Student: What does the starting design look like on its target, a remorin C-terminal domain-containing protein from fabids?

Target: MQAVKEKFQSMNATRKAKQEAKAEEKAEKEIAKARMDVAREIRLAKQAEAEMDLHVANAGKRVDHEISKHTANNPNLVEEANLMEDTSKGAQTTNVPTYRN

Starting minibinder: SLEEKKRQIRADIARFESKLRSYQSLLAGLRFIEAYDKRKKRPPNPEEQAFKPWVKRMIAFARKAIRRFKFLLRLL

Folding the sequences together gives this model.
């Protein structure tokens, strides 16, 4: 009777340890994939620094241009447009942040 | 036409919202890695840490563009 109980307890402990090892292996695989994905994005950002920044900056310039066209001679709308600018972040980069490493 | 212009602006908003989600996912991935390294008492990767502020700036820029596109759509 006691030998059966000890066998059962050992089997439960082994099963738990195996489940924990499997969960850790899964976590390490997930981290490795996330690191690879981030490394790819860093490389792309470095390689296309001007191109990626240009795409985002050009979209911003297009929006600003269209707003100016449609708020011309409307001081209330110009004021609302300026309030939509996040003035609390007045130190934001000009049009495009630059990555340097 | 006005309706075609509005349609194009809505398409631009959708495109920037997709970019925003991508950058937010990237930032979440950077934070996930950082949290894992901290739990394992591993030093943070310097290149990943240097990249995080850049991702945050791209998120801020995309959010600003979306707000201004939505404002433009209201003007039309």
């Amino acid at each position: 009777m006691q030998a059966v109980k000890e066998k059962f307890q050992s089997m439960n402990a082994t099963r738990k340890a195996k489940q924990e090892a499997k969960a850790e292996e899964k976590a390490e695989k997930e981290i490795a994939k996330a690191r690879m994905d981030v490394a790819r994005e860093i490389r792309l950002a470095k390689q296309a620094e001007a191109e990626m920044d240009l795409h985002v900056a050009n979209a911003g310039k297009r929006v600003d241009h269209e707003i100016s066209k449609h708020t011309a001679n409307n001081p209330n709308l110009v004021e609302e447009a300026n309030l939509m600018e996040d003035t609390s972040k007045g130190a934001q980069t000009t049009n495009v942040p630059t990555y340097r490493n | 036409s006005l309706e075609e212009k509005k349609r194009q602006i809505r398409a631009d908003i959708a495109r920037f919202e997709s970019k925003l989600r991508s950058y937010q996912s990237l930032l979440a991935g950077l934070r996930f890695i950082e949290a894992y390294d901290k739990r394992k008492k591993r030093p943070p990767n310097p290149e990943e840490q240097a990249f995080k502020p850049w991702v945050k700036r791209m998120i801020a820029f995309a959010r600003k563009a979306i707000r201004r596109f939505k404002f433009l759509l209201r003007l039309l």

Tutor: The structures are computed, and each effect on binding is a prediction drawn from them, not a measurement. The binder lays two helices along a largely helical site. At one end, its Leu30, Phe32, Ile33 and Tyr36 cover a patch around target Ile31 and Val38, bordered by salt bridges. Binder Phe51 and Trp54 sit midway, near target Ala45. At the other end, binder Phe71, Leu72 and Leu75 gather around target Ile67 and His70.

Student: Each round alters the template, meaning the best binder so far. What does Leu76Lys do?

Tutor: It underperforms in silico. The binder's terminal leucine rests against target His70, while the lysine variant cannot be placed reliably. Trading a nonpolar contact for a charge may loosen this end.

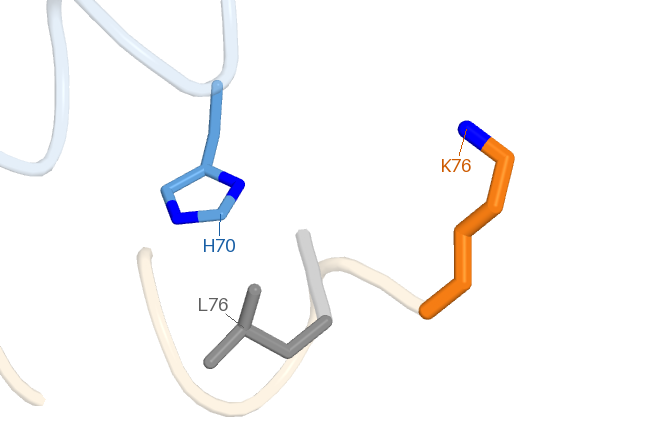
Leu76Lys overlaid on the earlier pose, with the old side chain gray, the new one orange and target His70 blue. Each close-up shows one of several predicted models, with close polar atoms joined by dashes; the text follows the consensus of the predictions, so the two can differ.

Student: And Ile33Asp, in the first helix?

Tutor: That underperforms badly in silico. Isoleucine nestles against target Ala34, Arg35 and Val38, and with aspartate no dependable pose emerges. Burying a carboxylate there probably costs more than the nearby arginine could repay.

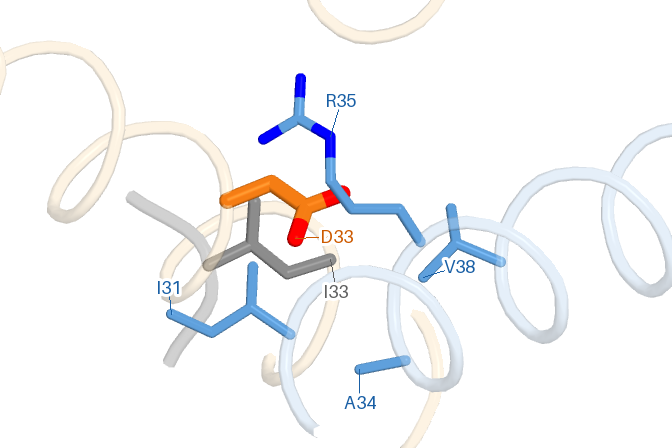
Ile33Asp beside target Ile31, Ala34, Arg35 and Val38.

Student: What about Ile33Ala + Tyr36Ser + Phe51Pro?

Tutor: In silico, it underperforms by a wide margin, and its placement is uncertain. The swaps shrink binder Ile33, remove the tyrosine that hydrogen-bonds to target Glu24 and Glu28, and replace a ring touching target Ile42 with proline, which can disrupt a helix. Any of them could be responsible.

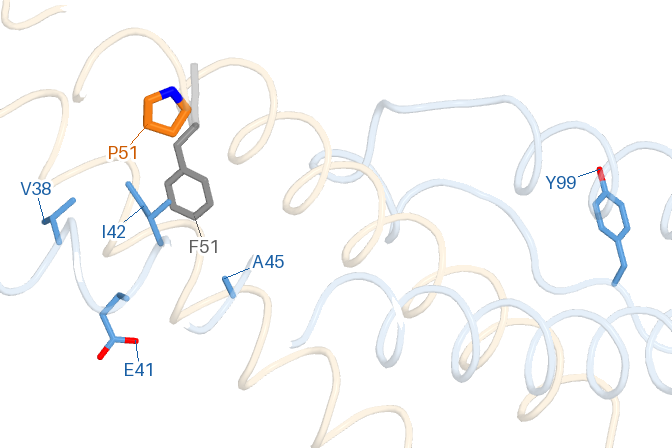
Phe51Pro among target Glu41, Ile42, Ala45 and Tyr99.

Student: How does Glu47Asp fare?

Tutor: It ties with the template in silico and is not kept. Binder Glu47, on the second helix, touches target Ile42 and pairs with target Lys46. The shorter aspartate loses that salt bridge and only grazes the isoleucine, so the bridge looks dispensable.

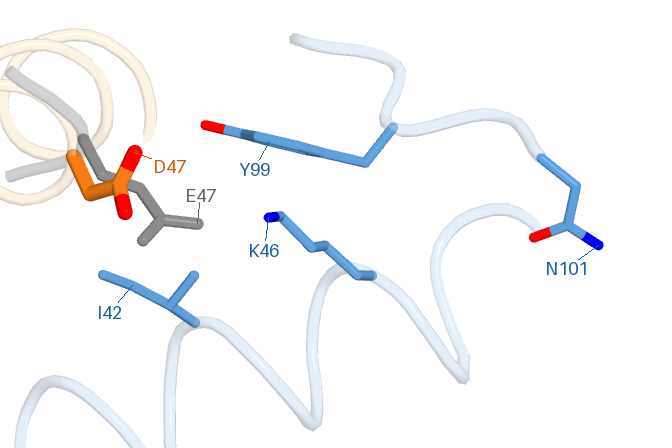
Glu47Asp near target Ile42 and Lys46.

Student: And Ala50Gly + Leu72Asp + Leu75Tyr?

Tutor: The computed result is about level, so the template stays. Binder Ala50 had little contact to lose, but the leucines' packing around target Ile67 and His70 disappears. The pose shifts, bringing binder Leu26 and Leu30 onto target Ile42, which may compensate.

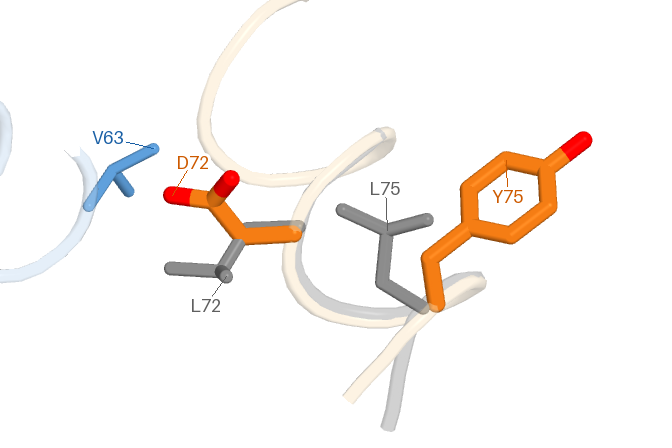
Leu72Asp + Leu75Tyr near target Val63, with the old binder overlaid on the new pose.

Student: What comes of Phe16Val + Trp54Tyr + Phe69Leu?

Tutor: It matches the template in silico and is set aside. Valine gives up the contact with target Ala59, but tyrosine still meets target Ala45 and Tyr99, and leucine still meets target Val63. Those two seem to be adequate stand-ins.

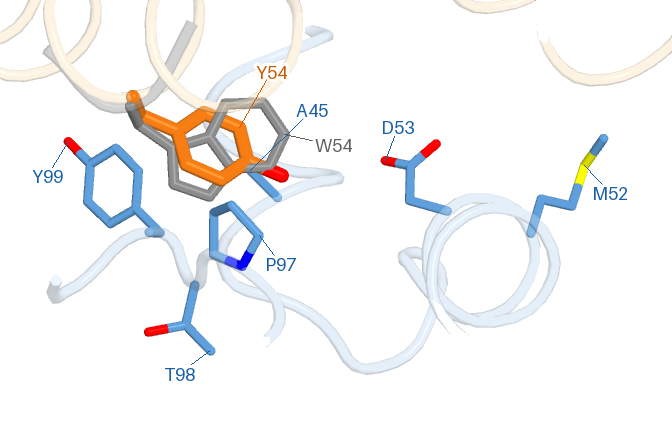
Trp54Tyr with target Ala45, Thr98 and Tyr99.

Student: What about Trp54Asp?

Tutor: This swap underperforms in silico. The ring that lay against target Ala45 and Tyr99 is gone, and the binder has no trustworthy pose. Since tyrosine was tolerated, the position probably needs a broad packing surface that a small acid cannot supply.

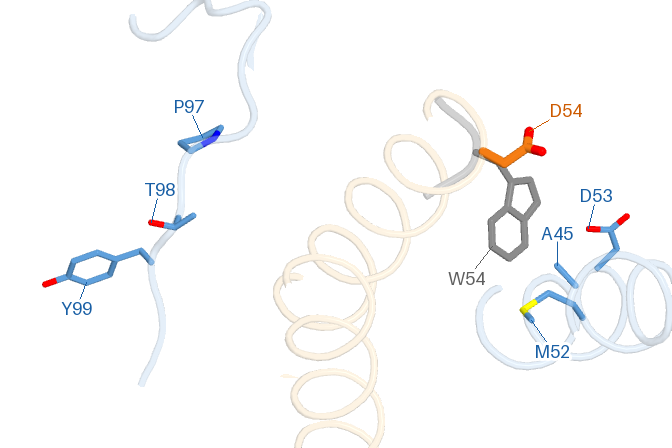
Trp54Asp with target Ala45, Pro97 and Tyr99.

Student: And Leu30Arg + Asp37Tyr + Arg67Tyr?

Tutor: It underperforms heavily in silico, with no reliable placement. Binder Leu30 covered target Val38, binder Asp37 paired with target Arg35, and binder Arg67 only brushed target Met84. Charging a nonpolar contact and removing a salt bridge are both plausible causes, but this round cannot separate the swaps.

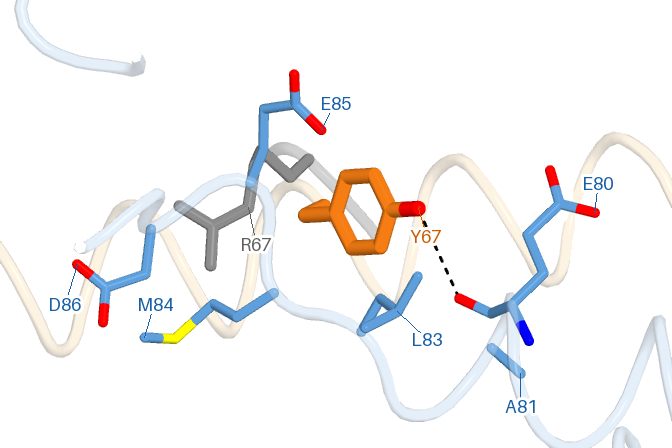
Arg67Tyr near target Glu80, Met84 and Glu85.

Student: What does Phe51Asp do?

Tutor: It outperforms in silico and becomes the template. Phenylalanine lay against target Glu41, Ile42, Ala45 and Tyr99. Aspartate keeps the isoleucine contact and forms a salt bridge with target Lys46. The binder also shifts, setting its Leu30 and Val55 against target Ile42, so the gain may reflect both charge pairing and the new seating.

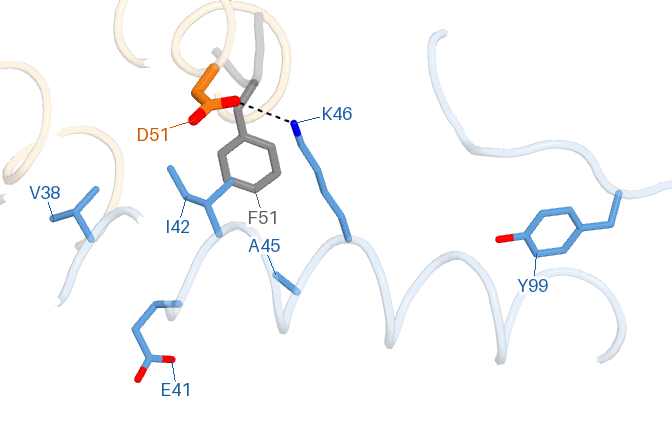
Phe51Asp among target Glu41, Ile42, Ala45 and Lys46.

Student: On that template, how does Ile9Thr + Arg15Phe + Val55Leu do?

Tutor: The trio outperforms in silico, and all three carry forward. Binder Arg15 had no stable partner, whereas phenylalanine lies against target His55, which binder Phe16 now touches too. Binder position 55 keeps its contact with target Ile42, and position 9 has no lasting contact either way in this comparison. Aromatic packing on the histidine is an appealing explanation, though no swap is isolated.

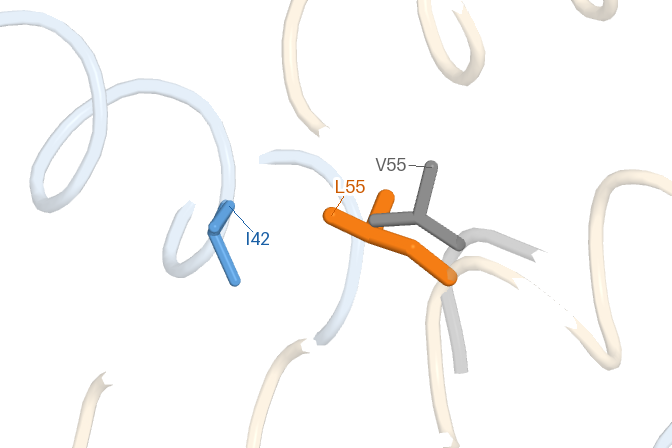
Val55Leu beside target Ile42.

Student: And Phe61Lys, on the second helix?

Tutor: In silico it outperforms the template and takes its place. Phenylalanine touched target Met52, Val56, Gly90 and Ala91. Lysine retains the valine contact and forms salt bridges with target Glu49 and Asp53. Its hydrocarbon stem and charged tip appear to suit a nonpolar spot edged with acids.

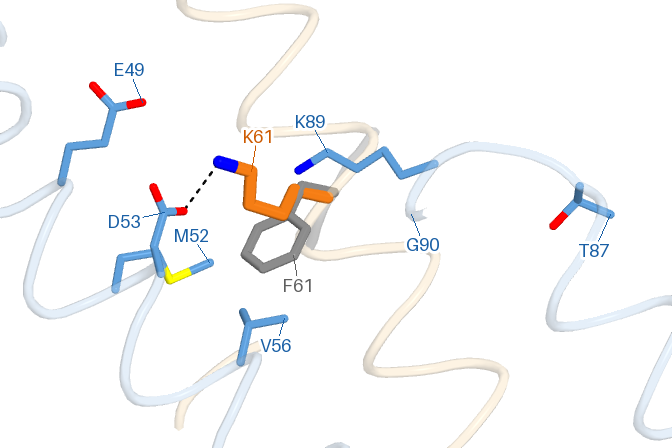
Phe61Lys among target Glu49, Met52, Asp53 and Val56.

Student: What about Phe16Ile + Ile33Val + Arg68Ala?

Tutor: It comes out even in silico and is not adopted. Isoleucine keeps target Met52 and Val56 but loses His55, valine retains only target Arg35, and alanine drops the salt bridge to target Asp64. New contacts from binder Asp12 and Lys19 to target Ala59 and Met52, respectively, may offset those losses.

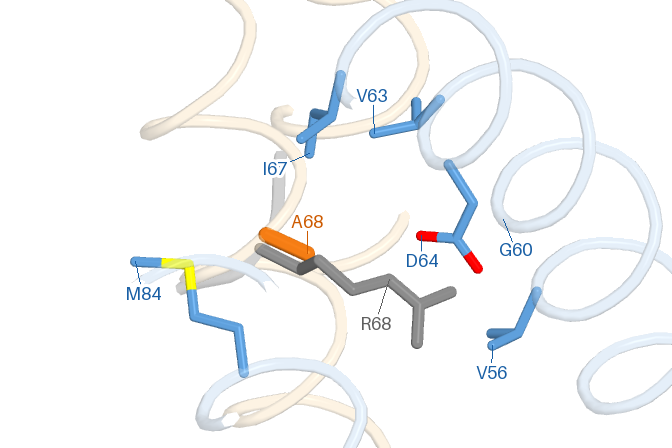
Arg68Ala near target Val63, Asp64, Ile67 and Met84.

Student: How about Gln8Val?

Tutor: There is no real change in silico, so glutamine stays. It leans on target Arg62 from the first helix, while valine scarcely reaches that far. The contact apparently contributes little.

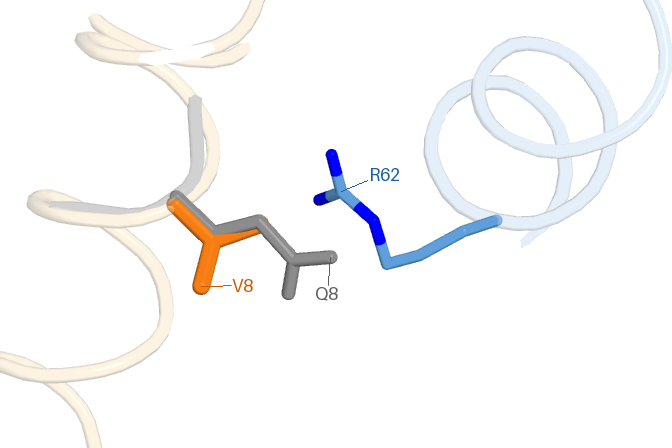
Gln8Val beside target Arg62.

Student: And Gln8Glu?

Tutor: Another tie in silico, leaving the template as it is. Glutamate turns the contact with target Arg62 into a salt bridge, but the cost of pulling water from both charges may cancel the benefit.

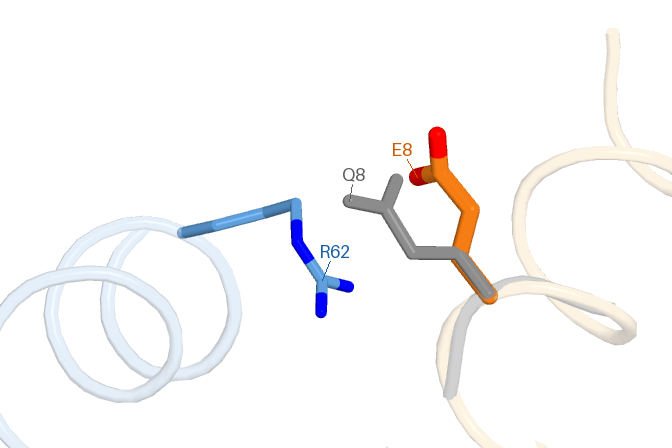
Gln8Glu beside target Arg62.

Student: What does Phe15Tyr do?

Tutor: It performs on a par in silico, and phenylalanine remains. Either ring lies against target His55, and the added hydroxyl brings no evident advantage.

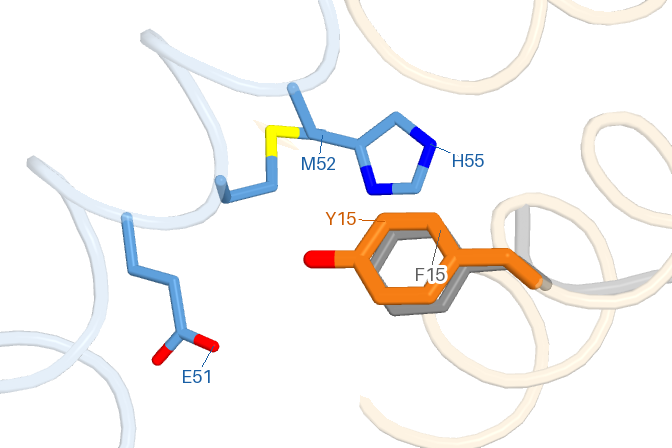
Phe15Tyr with target Glu51, Met52 and His55.

Student: And Leu26Glu?

Tutor: The prediction is about the same, so leucine is retained. It touches target Val38, Glu41 and Ile42. Glutamate keeps the latter two but sits close to the like charge of target Glu41. The contacts do not explain why this goes unpenalized.

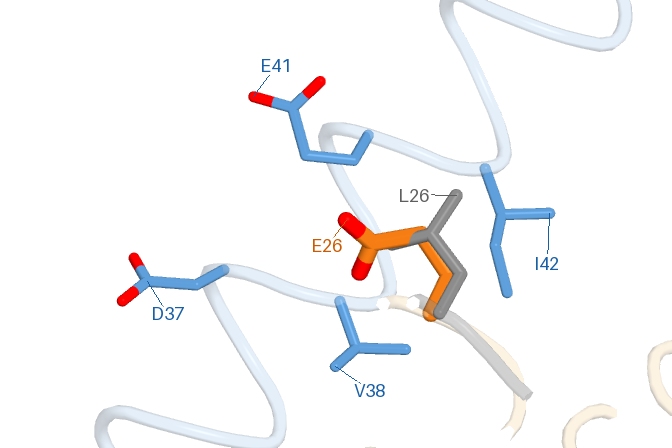
Leu26Glu near target Val38, Glu41 and Ile42.

Student: How does Asp51Glu fare?

Tutor: It draws level in silico, and aspartate stays. Both acids touch target Ile42 and pair with target Lys46, suggesting that charge matters more than length here.

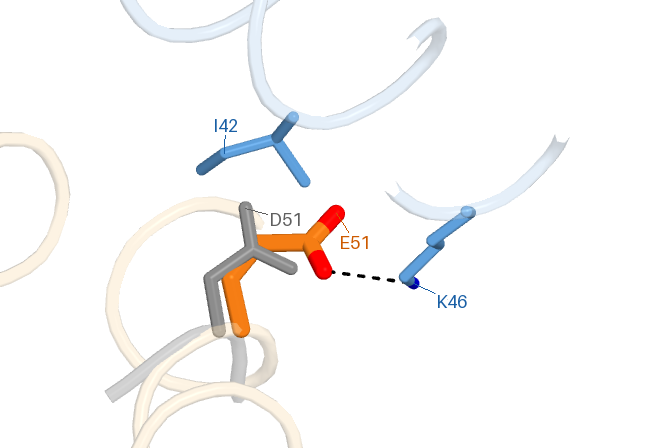
Asp51Glu with target Ile42 and Lys46.

Student: Which design ranks highest overall?

Tutor: The one carrying Ile9Thr + Arg15Phe + Phe51Asp + Val55Leu + Phe61Lys. It far outperforms the start in silico, with a confidently predicted interface.

Its sequence: SLEEKKRQTRADIAFFESKLRSYQSLLAGLRFIEAYDKRKKRPPNPEEQADKPWLKRMIAKARKAIRRFKFLLRLL

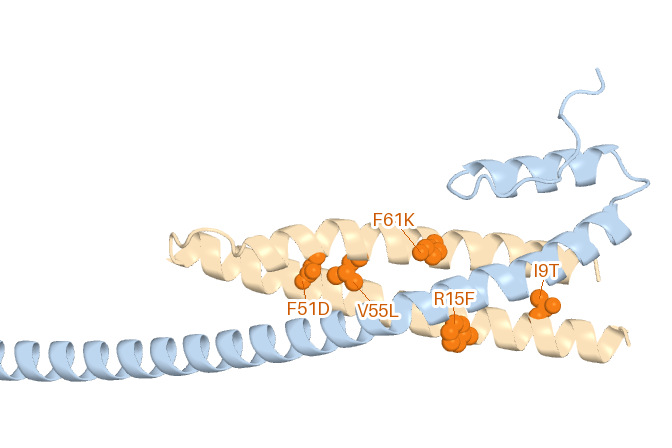
The whole complex, with the target pale blue, the binder pale orange and side chains that differ from the start as orange spheres.

Student: So what does this target want from a binder?

Tutor: The predictions favor nonpolar packing along the target's helix, with matching charges in the middle of the site. The clearest gains come from an acid at binder position 51, facing target Lys46, and a lysine at binder position 61, facing target Glu49 and Asp53.

They also favor a branched nonpolar side chain at binder position 33, an aromatic ring at 54 and leucine over lysine at 76. A ring at binder position 15 against target His55 looks useful, as does keeping binder Leu30, Tyr36 and Asp37, though that evidence comes from combined swaps. Binder positions 8, 26 and 47 tolerate the changes tried, and an extra salt bridge does not guarantee a predicted gain.

The things to avoid are aspartate at binder position 33 or 54 and, less certainly, arginine at 30 or proline within the second helix.